Editing a nanobody against UPF0311 protein F9K19_16330

The target is UPF0311 protein F9K19_16330, from Alphaproteobacteria.

Target sequence: MTPHLELVATLSVEIDQPYVVGEIGTGLREMIPIRGGRVGGPLISGRVLPGGADWCLTRADGGIEIWARYTIETHDGVLVSVLNPGVARQDGSGDFVGRTTPQFEVAPGPYAWLREHVFVGTLKTNAAGTDVALSFFRVD

Starting nanobody, numbered sequentially like the target: DVQLQESGGGLVQAGGSLRLSCAASGSLSSFRQVGWWRQAPGKEREFVARIYNGEFIILADSVKGRFTISIDSAENTLALQMNRLKPEDTAVYYCFAYDKGSYWGQGTQVTVSS

A model of the two together, with the target as the first chain:
Amino acid sequence: MTPHLELVATLSVEIDQPYVVGEIGTGLREMIPIRGGRVGGPLISGRVLPGGADWCLTRADGGIEIWARYTIETHDGVLVSVLNPGVARQDGSGDFVGRTTPQFEVAPGPYAWLREHVFVGTLKTNAAGTDVALSFFRVD
Amino acid sequence: DVQLQESGGGLVQAGGSLRLSCAASGSLSSFRQVGWWRQAPGKEREFVARIYNGEFIILADSVKGRFTISIDSAENTLALQMNRLKPEDTAVYYCFAYDKGSYWGQGTQVTVSS
């Protein structure tokens, strides 16, 4: 059986200037604050709440390990906790491009299906470096 | 708006050395990332070397042990010292800076003859 992907949501995550922890023995650690954002459907829509961040690590080979933690508030008021780990790299245009495996936590209710599936994501920074565009997909 | 200008390219025999320099209109130490990329004919632009947050140096595997990247704060220049050059190092070399977006120089040609 060949898996296929169904689009769950597109996101525009607003980011702030990173705090630099520095070289920690395995790479350069930064914390990139998330100020908010938007979540477009088709299956989840709403907004990204402020207070999250990406605790990314830039490795000596130039690869980036993403570890983003934040909360989505759906259009109908449900809070969904997101952990979005993954890998990224800067491409030849200067943009950061990555692939992720988002994980969700949600109470029983209309979004409980989030606990029953595997998800993958794509990400790319905008040209100004102020927003991260993501797409989340359910593996079916 | 940041302006970047490369210099030091040229023709060199295999095994030789070149030193590229990049002058910037703004303080190089203020960028989150500065570095060098290169593009050979018919290929995508590829990463060569960078300094992240003024301290963390990353070199592409293909140039490790041969190339060195540094910032001269007094002259406000970014340098790429290229030793033991090979024909496959032939490319246009671009100075690069990143902070709220990407800034690129015009490029300088490096040609390594066998």

All structures and outcomes here are computed predictions, untested by experiment.

Problem: The first trial is p.Tyr52Arg + p.Phe56Gly + p.Leu59Tyr, in the binder's CDR2. Tyr52 contacts target Leu28 and hydrogen-bonds to Glu30, Phe56 lies against target Glu23, Gly27, Leu28, Thr58 and Arg59, and Leu59 grazes target Ala60. Is this variant predicted to bind more strongly?

Solution: No, it appears to bind far more weakly, and the starting design remains the running best. The variant cannot be placed reliably on the target. Removing two aromatic rings plausibly strips away much of the packing surface.

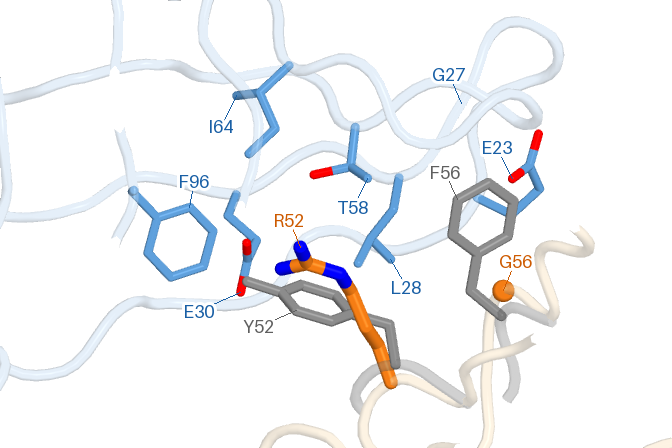
Binder edits p.Tyr52Arg + p.Phe56Gly, overlaid on the earlier pose, with old side chains gray, new ones orange and target residues including Glu23, Leu28 and Glu30 blue. Throughout, dashed lines are the polar contacts of just the one model drawn; the text follows the consensus of the predictions, so the two can differ.

Problem: Binder Lys100, in CDR3, rests against target Gln17. Would p.Lys100Arg change predicted binding relative to the running best?

Solution: Yes, it is predicted to strengthen, and the edit is kept. Arg100 retains Gln17 and hydrogen-bonds to the backbone of target Ile15, probably thanks to its longer reach and additional donors. Elsewhere, binder Tyr52 trades target Glu30 for Thr58, and binder Arg50 loses its hydrogen bond to target Gln90.

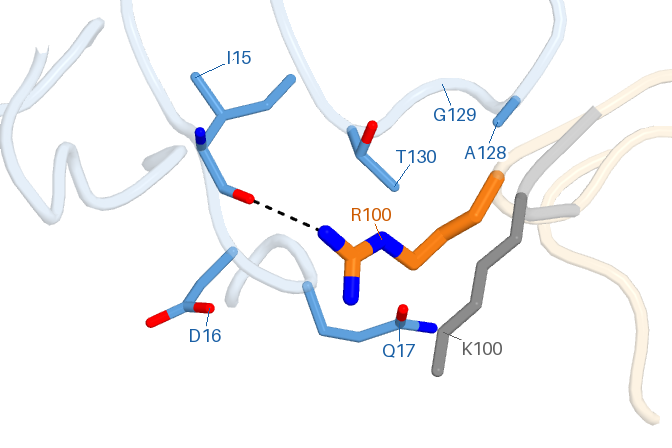
Binder edit p.Lys100Arg beside target Ile15, Asp16 and Gln17.

Problem: Binder Tyr52 now leans on target Leu28 and Thr58, Ile57 makes no lasting contact, and Asp99 brushes target Gln17. Which word describes the predicted effect of p.Tyr52Ile + p.Ile57Thr + p.Asp99Asn?

Solution: Improvement, so all three carry forward. Ile52 still meets Leu28, Thr57 stays free of the target and Asn99 only brushes Gln17. An aliphatic side chain seems sufficient beside that leucine, but the contacts do not explain the gain.

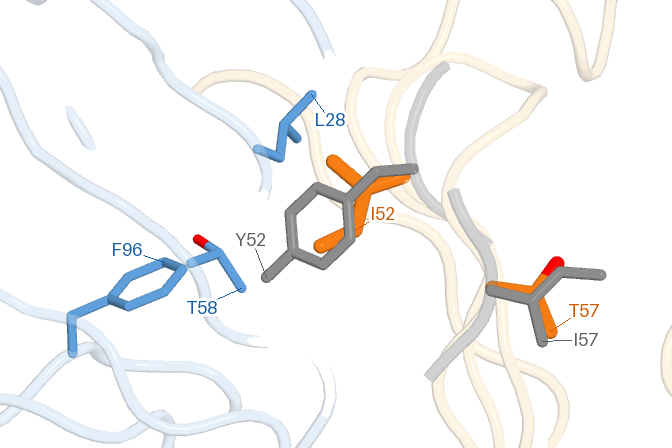
Binder edits p.Tyr52Ile + p.Ile57Thr with target Leu28, Thr58 and Phe96.

Problem: Binder Phe56 covers the target patch around Leu28 and Thr58, Asn99 grazes target Gln17, and Gly101 skims the target's Ala127 to Gly129 loop. Would p.Phe56Leu + p.Asn99Gly + p.Gly101His be a step backward?

Solution: Yes, predicted binding worsens sharply, and the edits are dropped. No dependable binding position emerges. Leucine may cover the patch less well than a flat ring, and histidine may crowd the loop, but their effects cannot be separated.

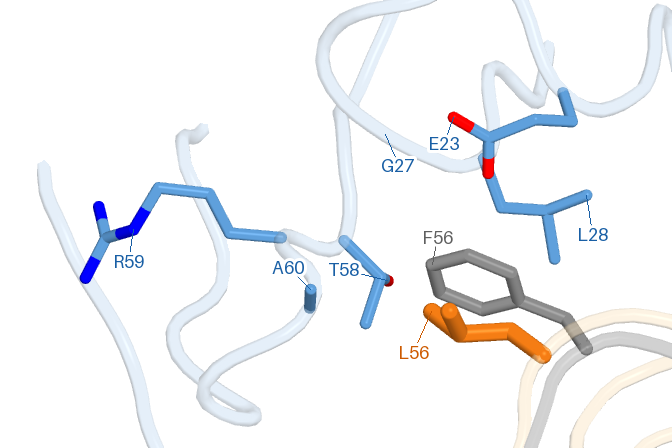
Binder edit p.Phe56Leu with target Glu23, Gly27, Leu28 and Thr58.

Problem: In CDR2, binder Glu55 lightly touches target Glu23, and Ile58 sits against target Gly62. With p.Glu55Met + p.Ile58Glu, should we expect improvement?

Solution: No, expect a large decline, so the running best stands. The model cannot settle on a complex. One possible cause is that Glu58 puts a negative charge on a packing surface close to target Asp61.

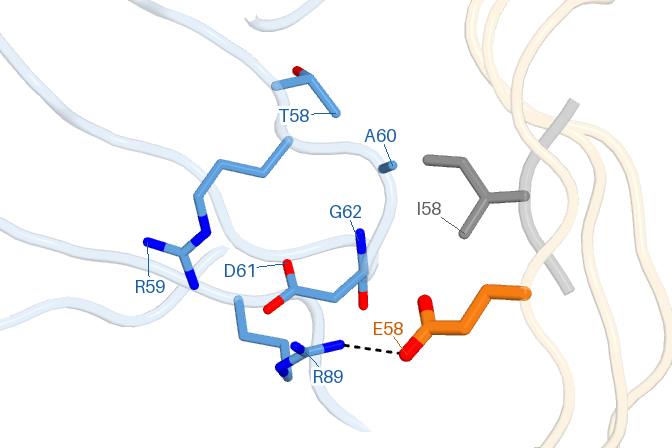
Binder edit p.Ile58Glu near target Ala60, Asp61 and Gly62.

Problem: Binder Gly101, in CDR3, makes only faint contact with target Ala127, Ala128 and Gly129. Is p.Gly101Met predicted to bind more strongly?

Solution: No, it appears to bind more weakly, and glycine stays. This is despite Met101 meeting target Ala128 and binder Arg100 gaining a hydrogen bond to the backbone of target Gly129. Glycine's small size or backbone freedom may matter more than added contact.

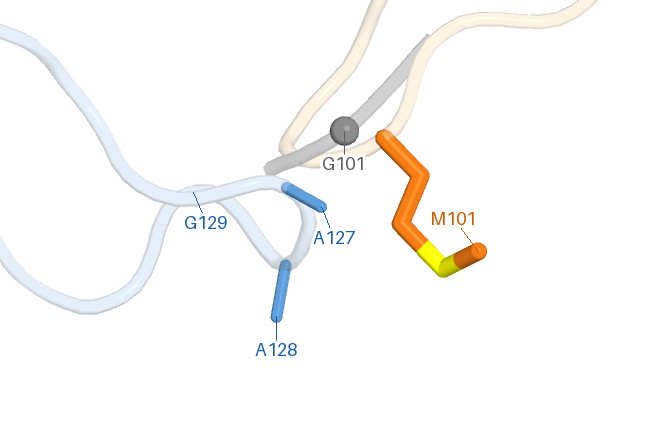
Binder edit p.Gly101Met beside target Ala127, Ala128 and Gly129.

Problem: Binder Arg100 hydrogen-bonds to the backbone of target Ile15 and lies along Gln17. Would p.Arg100Ser make any difference to predicted binding?

Solution: Yes, it is predicted to be far weaker, and arginine stays. Ser100 forms a backbone-to-backbone hydrogen bond with target Gly129 but gives up Ile15 and Gln17, while binder Trp104 loses target Ser93. Serine is probably too short to reach arginine's partners.

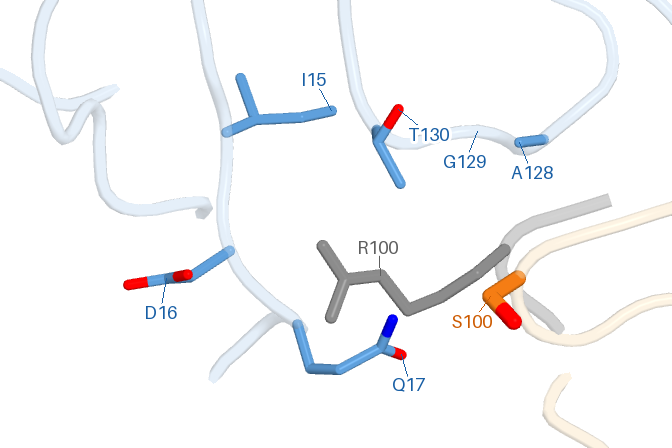
Binder edit p.Arg100Ser with target Ile15, Gln17 and Gly129.

Problem: In CDR2, binder Arg50 grazes target Gly62 and Gln90, while Asn53 contacts target Val20 and hydrogen-bonds to Glu30. Which word sums up the predicted effect of p.Arg50His + p.Asn53Ala?

Solution: Improvement, and both join the running best. His50 grazes Gln90, and Ala53 keeps Val20 without the Glu30 bond. Binder Phe56 and Ile58 now reach target Ala60, with which binder Leu59 forms a backbone-to-backbone hydrogen bond. The smaller side chains may let CDR2 settle closer.

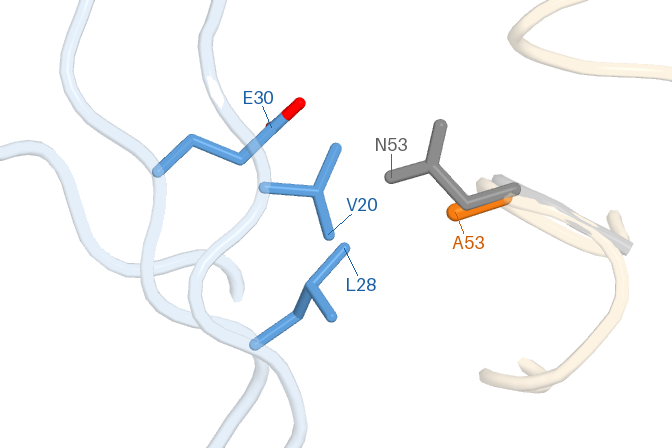
Binder edit p.Asn53Ala with target Val20, Leu28 and Glu30.

Problem: Binder Glu55 skims target Val20, Gly22 and Glu23, Ile58 rests on target Ala60 and Gly62, and Gly101 borders the target's Ala128 loop. Would p.Glu55Leu + p.Ile58Val + p.Gly101Tyr set the binder back?

Solution: Yes, predicted binding worsens greatly, and none is kept. Leu55 grazes target Leu28, Val58 only skims target Thr58 through Gly62, and Tyr101 holds no contact. Binder Arg100 loses its bond to target Ile15 and a salt bridge it had acquired with Asp16. Valine may be too short, and tyrosine may displace CDR3.

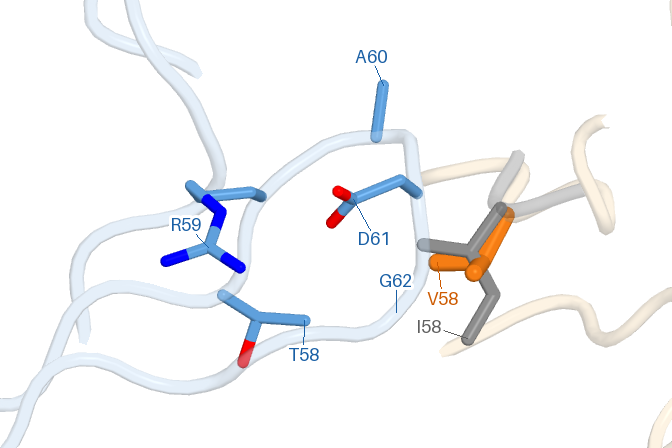
Binder edit p.Ile58Val beside target Thr58 through Gly62.

Problem: Binder Tyr98, in CDR3, lies against the target's Phe96. Should we expect p.Tyr98Met to improve the binder?

Solution: No, expect no meaningful change, so tyrosine stays. Met98 meets the same target ring, suggesting that hydrophobic contact suffices here. Binder Arg100 exchanges its salt bridge with target Asp16 for packing there and a hydrogen bond to the Gly129 backbone. The binder's Phe96 and Trp104 lose target Gln90 and Gly92, respectively.

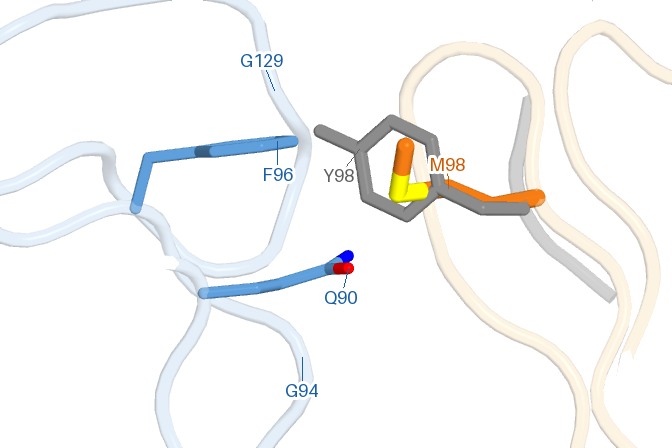
Binder edit p.Tyr98Met with target Gln90, Gly94 and Phe96.

Problem: Binder Glu55 lies lightly by target Glu23, Phe56 spans target Glu23, Gly27, Leu28 and Thr58 through Ala60, and Asn99 brushes target Gln17. Is p.Glu55Lys + p.Phe56Thr + p.Asn99Gln predicted to bind more strongly?

Solution: No, it appears to bind more weakly and is set aside. Lys55 finds no lasting partner despite the nearby glutamate, and Gln99 still brushes Gln17. Thr56 contacts only Glu23, with a hydrogen bond. Binder Ile58 loses target Gly62, and binder Arg45 and Leu59 lose their bonds to the target backbone. A small polar side chain seems a poor substitute for the ring's broad coverage.

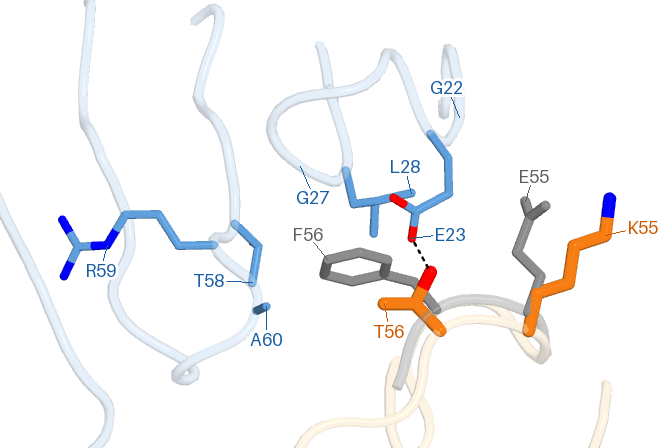
Binder edits p.Glu55Lys + p.Phe56Thr near target Glu23, Leu28 and Thr58.

Problem: Binder Arg32, in CDR1, forms a salt bridge with target Glu30, while Arg100 engages target Ile15, Asp16 and Gln17. Would p.Arg32Asn + p.Arg100Leu alter predicted binding?

Solution: Yes, it is predicted to be much weaker, and both edits are discarded. Asn32 hydrogen-bonds to Glu30. Leu100 touches target Asp16, Gln17 and Gly129, but its side chain can form neither a hydrogen bond nor a salt bridge. Binder Leu59 and Trp104 also lose contacts. Given the serine result, losing Arg100 is the likelier cause.

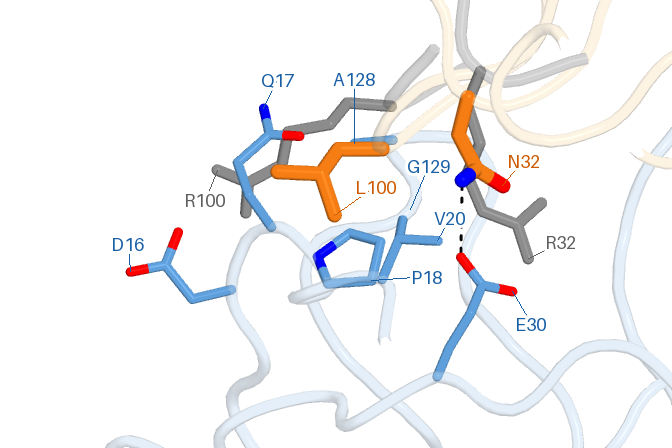
Binder edits p.Arg32Asn + p.Arg100Leu with target Asp16, Gln17 and Glu30.

Problem: In CDR1, binder Leu28 and Ser29 make no persistent target contact, and Arg32 pairs with target Glu30. Which word describes the predicted effect of p.Leu28Ile + p.Ser29Leu + p.Arg32His?

Solution: Improvement, and all three are adopted. His32 hydrogen-bonds to Glu30 and rests against target Pro18, so the salt bridge appears dispensable. A ring may suit the proline's nonpolar face, though binder Ile28 and Leu29, still out of contact, could contribute by shaping the loop.

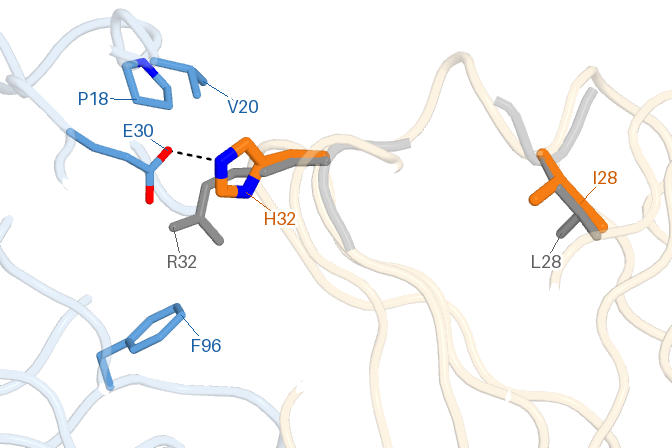
Binder edits p.Leu28Ile + p.Arg32His with target Pro18, Val20 and Glu30.

Problem: Binder Glu55 grazes target Val20, Gly22 and Glu23, Phe56 covers the target patch around Leu28 and Thr58, and Gly101 skims the target's Ala128 loop. Would p.Glu55Ser + p.Phe56Thr + p.Gly101Val be a step backward?

Solution: Yes, predicted binding worsens considerably, and the running best is unchanged. Ser55 has no stable contact, Thr56 hydrogen-bonds to Glu23 but otherwise reaches only Leu28, and Val101 meets Ala128. Binder Arg100 gains target Gly129, while binder Phe47, Ile52 and Ile58 lose target Asp61, Thr58 and Gly62, respectively. Without the ring, this side of the interface probably loosens.

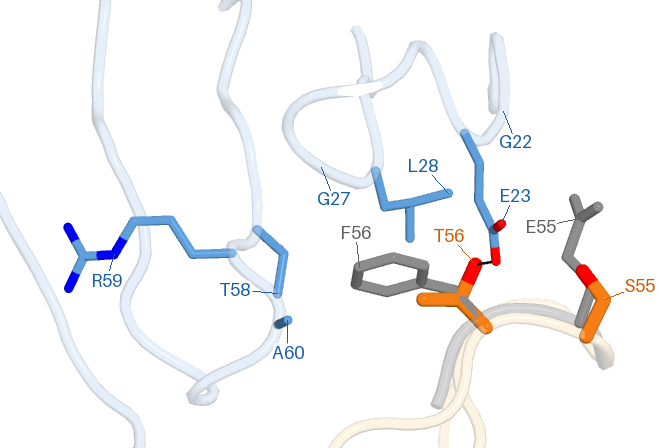
Binder edits p.Glu55Ser + p.Phe56Thr near target Glu23, Leu28 and Thr58.

Problem: Binder Phe56 lies across the target patch around Leu28 and Thr58, Arg100 holds target Ile15, Asp16 and Gln17, and Gly101 borders target Ala128. Should we expect p.Phe56Trp + p.Arg100Gln + p.Gly101Phe to improve the binder?

Solution: No, expect a steep decline, so none is kept. Trp56 preserves the patch and adds a hydrogen bond to the backbone of target Thr58. Gln100 hydrogen-bonds to Gln17 but loses Ile15 and Asp16, and Phe101 meets Ala128. The CDR3 edits are the likelier cause, since replacing either residue alone was already unfavorable.

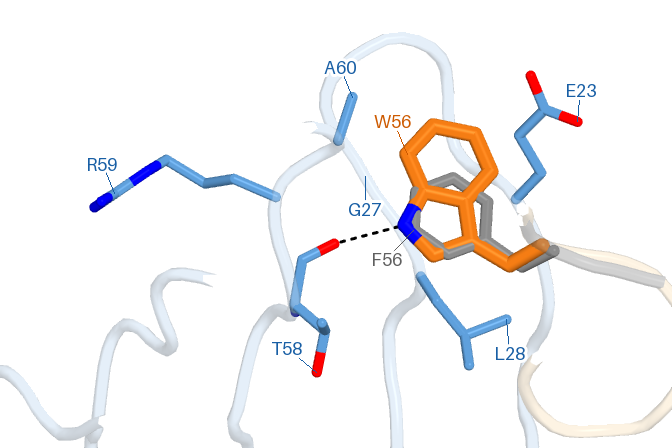
Binder edit p.Phe56Trp with target Glu23, Leu28, Thr58 and Ala60.

The overall best design carries p.Leu28Ile + p.Ser29Leu + p.Arg32His + p.Arg50His + p.Tyr52Ile + p.Asn53Ala + p.Ile57Thr + p.Asp99Asn + p.Lys100Arg. It is predicted to bind far better than the start, with a confidently modelled interface.

Final sequence: DVQLQESGGGLVQAGGSLRLSCAASGSILSFHQVGWWRQAPGKEREFVAHIIAGEFTILADSVKGRFTISIDSAENTLALQMNRLKPEDTAVYYCFAYNRGSYWGQGTQVTVSS

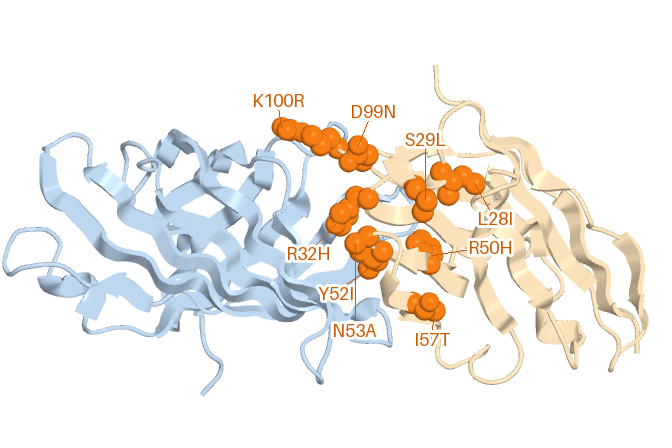
The final complex, with the target pale blue, the binder pale orange and side chains that differ from the start as orange spheres.

Against this target, the predictions favor arginine at binder position 100, reaching target Ile15, Asp16 and Gln17, with glycine beside it at 101. In CDR2 they favor Phe56 across the target's Leu28 and Thr58 patch, Ile58 against target Ala60 and Gly62, and compact nonpolar residues at 52 and 53. Binder His32 suits target Pro18 and Glu30. These preferences outside CDR3 come from combined edits and are less certain.

Binder position 98 accepts tyrosine or methionine against target Phe96. Binder Gln33, Trp37, Arg45, Phe96 and Trp104 hold the target's Gln90 to Gly94 stretch, and Phe47 meets target Asp61 and Gly62, though none was varied.

The predictions argue against shorter, uncharged side chains at binder position 100, added bulk at 101, nonaromatic residues at 56, and glutamate or valine at 58. They favor preserving broad packing and arginine's reach over adding an isolated hydrogen bond.